# Editing a nanobody against a DUF1801 protein

The target is a DUF1801 domain-containing protein from Burkholderiales.

Target sequence: MPATYAAIKRAVIDVVDDFASKDDVVDNYKPSGGKLYDAKTKLITLYINDPVLAMMPIRFNKALRKVAGSGWKNVGSLDLMKKKTIGDLIKLACSAAKVTVSAGEPT

Starting nanobody, numbered sequentially rather than by an antibody scheme: DVQLVESGGGLVQAGGSLRLSCAASGFTFKPFLDYWGRQAPGKGREWVSGIENRRGDTAYASSVKGRFTISRDNAKNTLYLQMNNLKPEDTALYYCVKLPYYGSRGLYPSPGSYYWGQGTQVTVSS

This is the structural model for those sequences.
């Protein structure tokens, strides 16, 4: 099955959530416990900085390979470091999965 | 209270080796990420190497990959950095850092706060 932008976006957000801080007052969650993450969400507001991004490849590649299949090209620490938003990560993942991002698909 | 104490620094000739230690005590939380940083004279801080505490995954800055090895001894609550084939460019004050994860705000001083040691000086002569 070919990978889709929607599947990649969902996988990226799930990995980000796994690494995000979940302290008691979190601007990135609704009072009902739902997430407020989107492509414009800044990684630093989730306490995801360069050291955290450098550690992400194992979990990132594992998650994205499940949705992108055998065509997935693994990313390394240097690919992930210096990314600023969830959209930056989605763009990287789409590129590694050879998925074209359409004009209405945020990154 | 959390205390981080680095040791093992010193003066070494280029090509030599050193092993840094970071002994930790007083933890009331499970750290997510341990890492070594360094600061050379007149330069900003540089991330050197990290180890993720649940799975033991490691990562390295490109400038040290293949020469430095990060490791952890959970029984001694100690983080290590084995530094081989040292170069003058590695001269710096080396810090261990613990990044909090999965805790209430009351267990961490504030968002973006890390626990830091005082550092241990490494000087590599040519």
């Amino acid at each position: 099955m070919p990978a889709t932008y929607a599947a990649i976006k969902r996988a990226v957000i799930d990995v980000v959530d796994d690494f995000a801080s979940k302290d008691d007052v979190v601007d990135n969650y609704k009072p009902s416990g739902g997430k407020l993450y989107d492509a414009k969400t800044k990684l630093i507001t989730l306490y995801i900085n360069d050291p955290v991004l450098a550690m992400m490849p194992i979990r990132f590649n594992k998650a994205l390979r499940k949705v992108a299949g055998s065509g997935w090209k693994n990313v390394g620490s240097l690919d992930l470091m210096k990314k600023k938003t969830i959209g930056d990560l989605i763009k990287l993942a789409c590129s590694a999965a050879k998925v074209t991002v359409s004009a209405g698909e945020p990154t | 209270d959390v205390q981080l104490v680095e040791s093992g620094g010193g003066l070494v000739q280029a090509g030599g080796s050193l092993r840094l230690s970071c002994a930790a005590s007083g933890f009331t939380f499970k750290p997510f990420l341990d890492y070594w940083g360094r600061q050379a004279p007149g330069k900003g801080r540089e991330w050197v190497s990290g180890i993720e505490n649940r799975r033991g995954d490691t990562a390295y800055a490109s400038s040290v990959k293949g020469r430095f090895t990060i490791s952890r001894d959970n029984a001694k609550n100690t983080l290590y950095l084995q530094m081989n084939n040292l170069k003058p460019e590695d001269t710096a004050l080396y810090y261990c850092v613990k990044l909090p994860y999965y805790g209430s705000r009351g267990l961490y001083p504030s968002p973006g706060s890390y626990y830091w040691g005082q550092g241990t000086q490494v000087t590599v002569s040519s």

Every structure and outcome described here is a computational prediction, not a measurement.

## The binder's CDR1 and CDR2 loops

The first mutant, F32I in CDR1, underperforms in silico against the starting design, which serves as the baseline. It trades an aromatic ring for a branched aliphatic side chain. Neither version has a reliable placement on the target, so contacts cannot explain the difference.

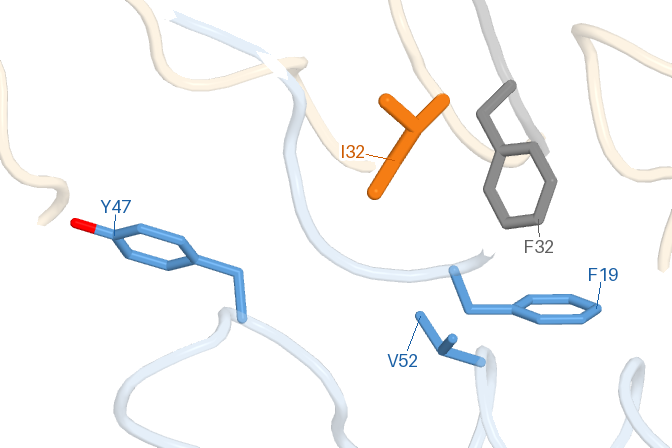
F32I with target Phe19, Tyr47 and Val52, showing the old side chain in gray, the new one in orange and target residues in blue. In every panel, a dashed line is a polar contact in that particular model; the text counts only contacts that most of the models share.

Next door, L33D is predicted to diminish binding. A negative charge replaces a hydrophobic side chain, but with both poses uncertain, its surroundings are unknown.

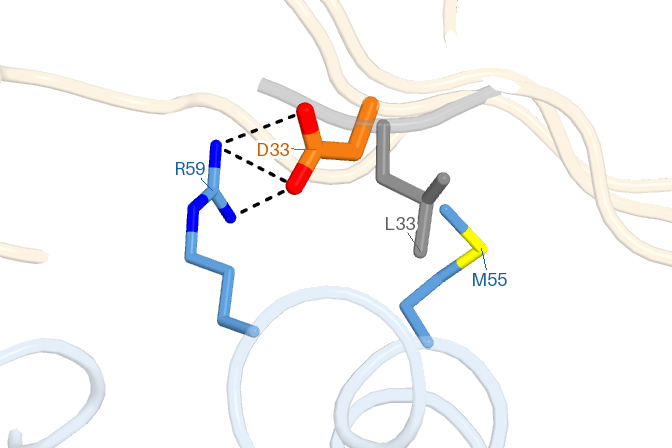
L33D with target Met55 and Arg59, the old binder laid onto the new pose.

In CDR2, E52I is expected to give a weaker binder. Swapping the acid for a nonpolar group leaves the docking unresolved.

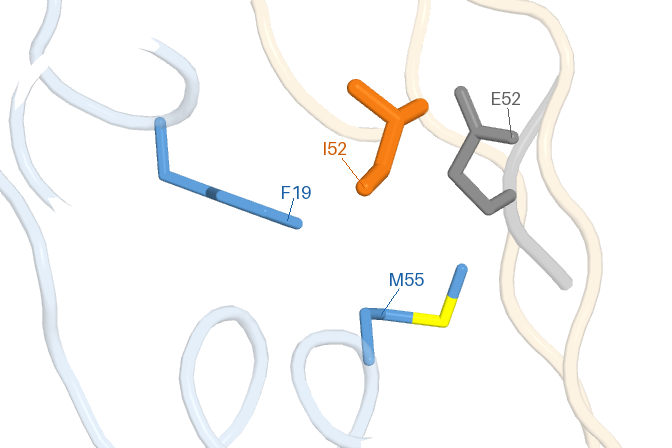
E52I with target Phe19 and Met55.

E52Q also underperforms in silico. Glutamine keeps roughly the shape of glutamate, so the charge that both edits remove may matter, though there is no trustworthy pose to support that inference.

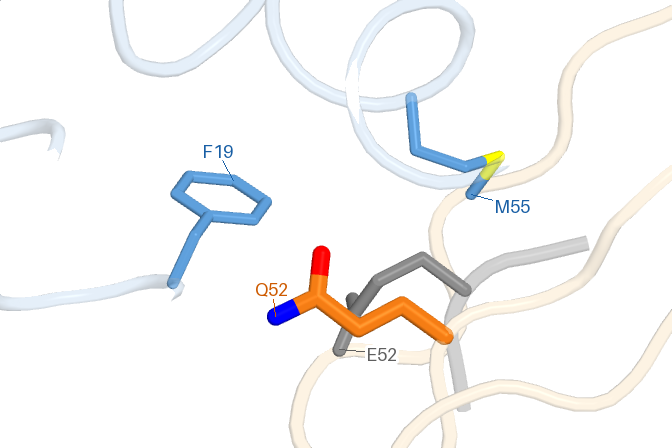
E52Q with target Phe19 and Met55.

Back in CDR1, Y35I is predicted to destabilize the complex. The binder gives up a ring and a hydroxyl, and its position on the target stays in doubt.

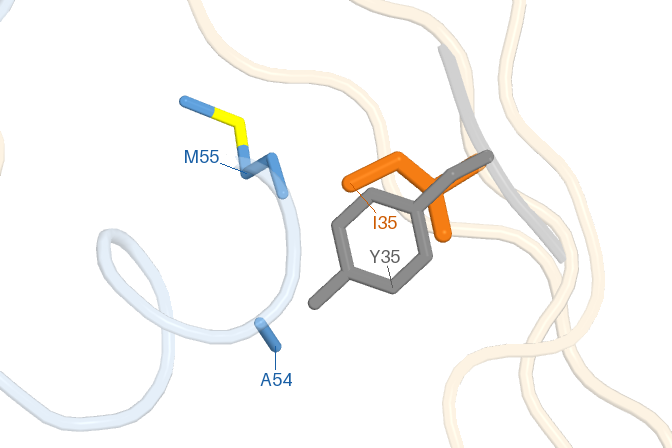
Y35I with target Ala54 and Met55, the old binder laid onto the new pose.

The CDR2 mutant D57M is expected to bind more weakly. A flexible, nonpolar side chain replaces a short acid, again with no dependable contacts to interpret. The starting design remains the baseline.

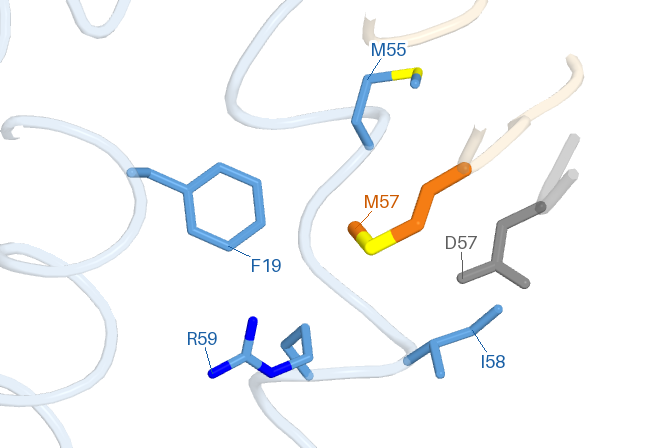
D57M with target Phe19, Met55, Ile58 and Arg59.

## CDR3 and CDR1

G112R, in CDR3, outperforms the baseline in silico and is carried forward. The model now settles on a pose whose contacts can be read, yet binder Arg112 has no consistent partner on the target. Replacing a flexible glycine may restrict the loop's shape, but direct contacts do not account for the gain.

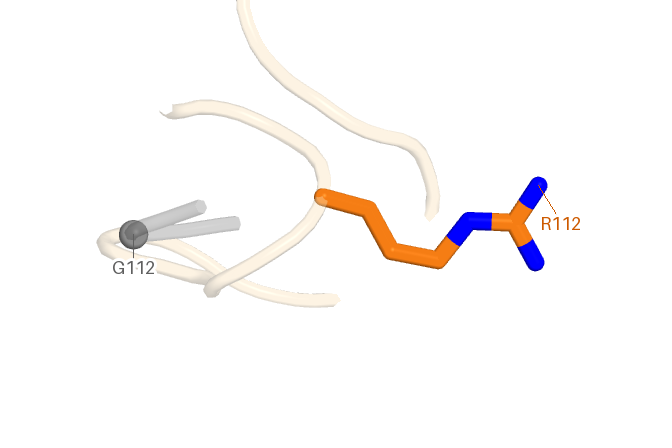
G112R, the old binder laid onto the new pose, with no target residue close enough to draw.

On this new baseline, F32L is predicted to diminish binding sharply. Binder Phe32 rests against target Val52, whereas the leucine mutant cannot be placed with confidence. Leucine is still hydrophobic, which suggests that the size or flat shape of the ring matters.

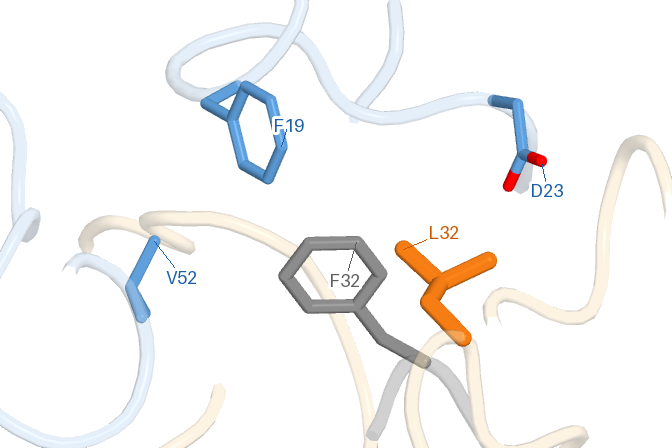
F32L with target Phe19, Asp23 and Val52.

L99F, in CDR3, underperforms by a wide margin in silico. Binder Leu99 only grazes target Val52, and with phenylalanine the pose becomes uncertain. A light contact need not mean spare room: the ring may crowd the interface or the binder's own loop.

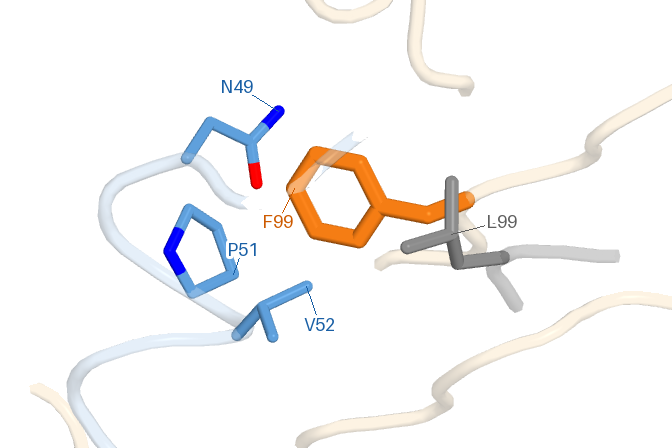
L99F with target Asn49, Pro51 and Val52.

The Y101H mutant is expected to be a weaker binder. Binder Tyr101 lies against target Asp23, which the smaller histidine hardly reaches. A salt bridge appears elsewhere, between binder Arg105 and target Asp27, but apparently does not make up for the looser packing.

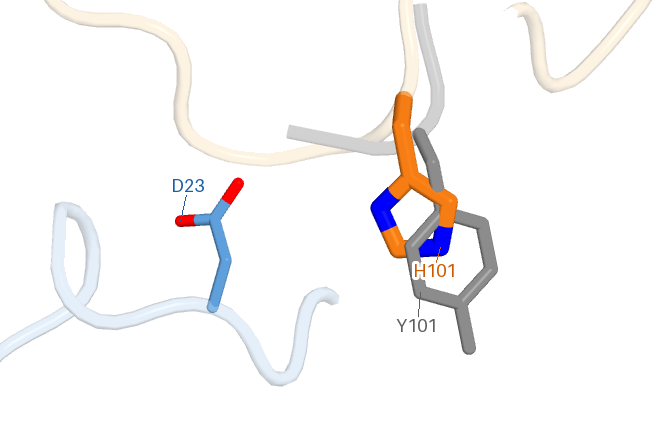
Y101H with target Asp23.

F32Y is predicted to destabilize the complex severely. Adding just a hydroxyl to the ring that meets target Val52 leaves the binder without a reliable pose, perhaps because a polar group is costly to bury there. Isoleucine, leucine and tyrosine all fall short of phenylalanine, pointing to a need for both its shape and its nonpolar character.

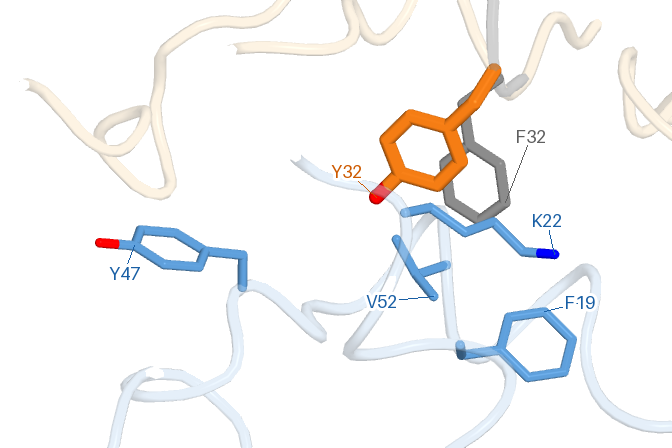
F32Y with target Phe19, Lys22, Tyr47 and Val52.

With Y35V, the nanobody is expected to be a much weaker binder. Binder Tyr35 sits against target Pro51, and the valine mutant has no well-defined docking. Aromatic rings often stack favorably on proline, and the loss of that pairing could also explain the earlier isoleucine result.

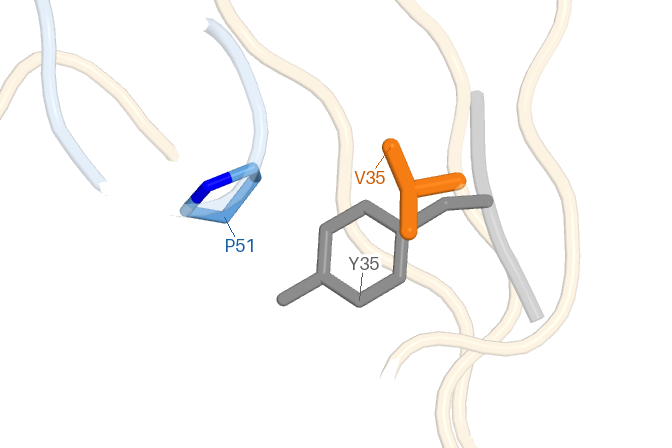
Y35V with target Pro51.

Y114E, in CDR3, is predicted to boost binding greatly, and it joins G112R in the baseline. Binder Tyr114 hydrogen-bonds to target Asn49, while the glutamate only brushes target Asn49 and Pro51. Meanwhile, binder Tyr102 gains a contact with target Tyr47. The benefit may come from letting the loop settle differently, since the glutamate's own contacts do not explain it.

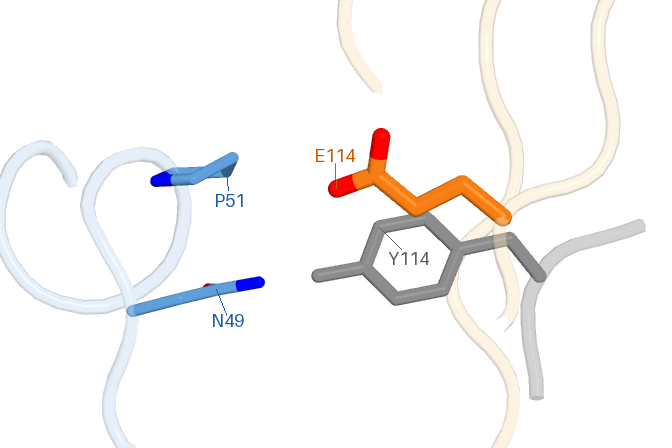
Y114E with target Asn49 and Pro51.

## CDR2's charges and the CDR3 backbone

R54S heavily underperforms the updated baseline in silico. Binder Arg54 holds target Asp18 through both a salt bridge and a hydrogen bond to its backbone, whereas the short, neutral serine keeps no lasting contact. The pose shifts, and binder Pro111 loses its packing against target Tyr47, suggesting that the arginine helps orient the whole nanobody.

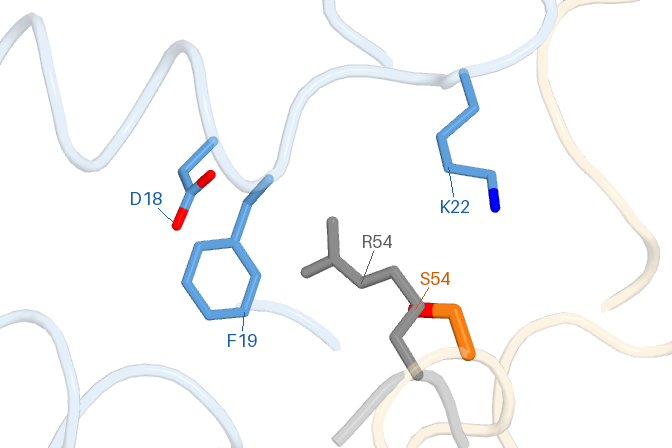
R54S with target Asp18, Phe19 and Lys22.

The charge reversal D57K is predicted to destabilize the complex strongly. Binder Asp57 lies against target Ile58 and forms a salt bridge with target Arg59. With lysine, no convincing pose remains. Lysine would probably repel that arginine, and the earlier methionine could not form the bridge either, so an acid seems to suit this position.

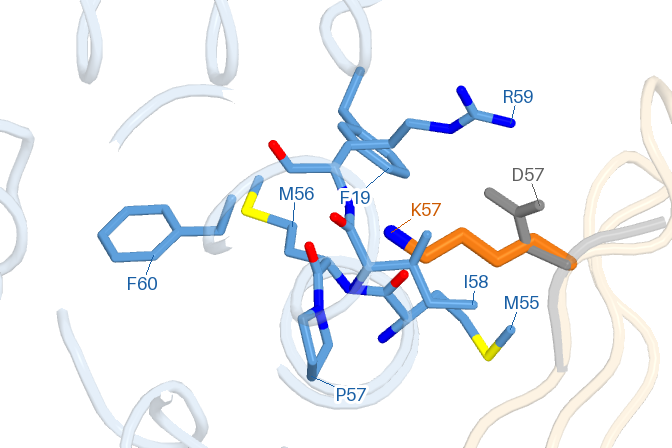
D57K laid onto the earlier design's pose, with target residues including Met55, Ile58 and Arg59.

P100V, in CDR3, is predicted to stabilize the complex and is kept in the baseline. Neither proline nor valine makes a persistent contact with the target, but the pose moves. Binder Tyr101 now meets target Lys22, and binder Tyr108 gains a hydrogen bond to target Asp17 and packing against target Tyr29. In exchange, binder Tyr102 leaves target Tyr47. Proline constrains the backbone, so replacing it plausibly lets the loop present its tyrosines differently.

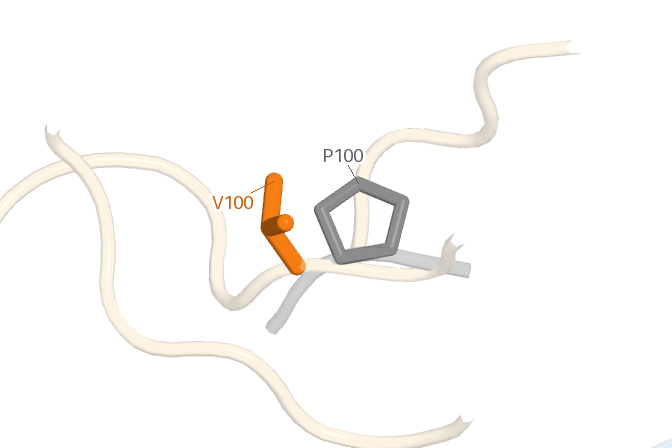
P100V, with no target residue close enough to draw.

Repeated on the baseline that carries Val100, R54S is predicted to diminish binding, though less steeply than before. Here binder Arg54 touches target Asp23 as well as making its salt bridge and backbone hydrogen bond with target Asp18. Serine loses the hold on Asp18 but stays against Asp23 and hydrogen-bonds to it, which may soften the loss. The baseline keeps its arginine.

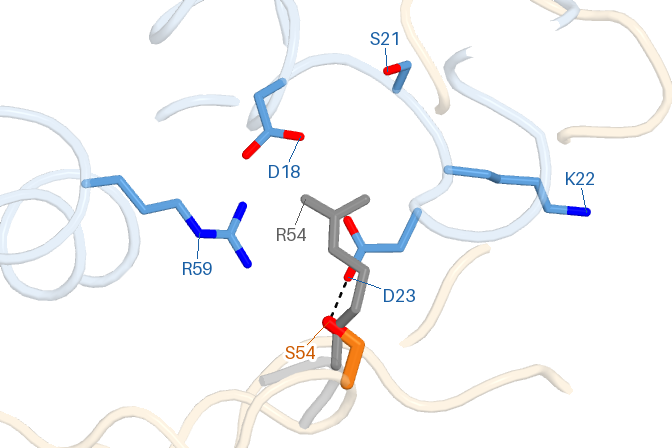
R54S with target Asp18, Ser21, Lys22, Asp23 and Arg59.

## What this target wants from a binder

The best design overall is P100V/G112R/Y114E. It is expected to be a far stronger binder than the starting nanobody, and its interface is modelled with confidence.

Final sequence: DVQLVESGGGLVQAGGSLRLSCAASGFTFKPFLDYWGRQAPGKGREWVSGIENRRGDTAYASSVKGRFTISRDNAKNTLYLQMNNLKPEDTALYYCVKLVYYGSRGLYPSPRSEYWGQGTQVTVSS

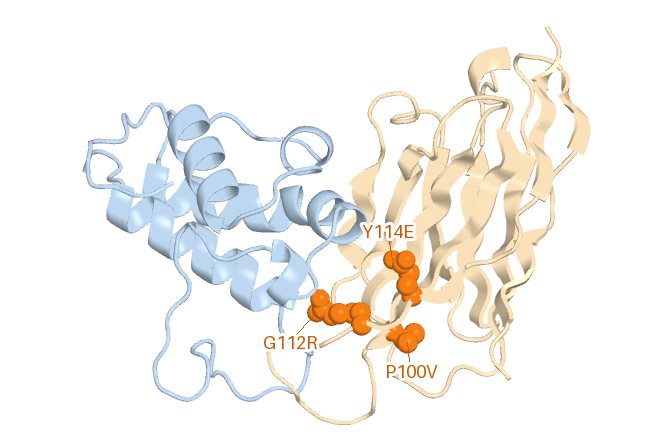
The whole final complex, with the target in pale blue, the binder in pale orange and the side chains that differ from the start as orange spheres.

The predictions favor close-fitting aromatic and hydrophobic side chains over the target's helical patch at Pro51, Val52 and Met55. Binder Phe32 meets the valine, binder Tyr35 meets the proline, and binder Leu33 spans the patch. Every replacement tried at these positions underperforms in silico. Binder Ala59 and framework Trp47 extend the contact surface, though neither is tested by an edit.

In CDR2, the predictions favor complementary charges. Binder Arg54 and Arg55 pair with target Asp18, although Arg55 also sits close to the like charge of target Arg59. Binder Asp57 pairs with that target arginine, and in CDR1, binder Lys30 bridges to target Asp23. The mutants support a long, positive side chain at binder position 54 and an acid at 57.

CDR3 supplies both packing and hydrogen bonds. Binder Tyr108 lies among target Asp17, Ala20, Tyr29 and Tyr37, while binder Pro109 and Pro111 meet target Tyr47. Binder Ser110 bonds backbone to backbone with target Ala20, and binder Tyr101 rests on target Lys22. Binder Arg112, which has no steady partner when introduced, ends up hydrogen-bonding to the backbone of target Phe19, Ser21 and Tyr47. Valine at binder position 100 and glutamate at 114 are favored too, probably through their effect on the loop.

The predictions argue against shrinking the binder's aromatic side chains at 32, 35 and 101, adding a hydroxyl at 32 or a charge at 33, enlarging Leu99, and removing the charges at 54 and 57. They also favor keeping binder Glu52, for reasons the contacts leave unexplained.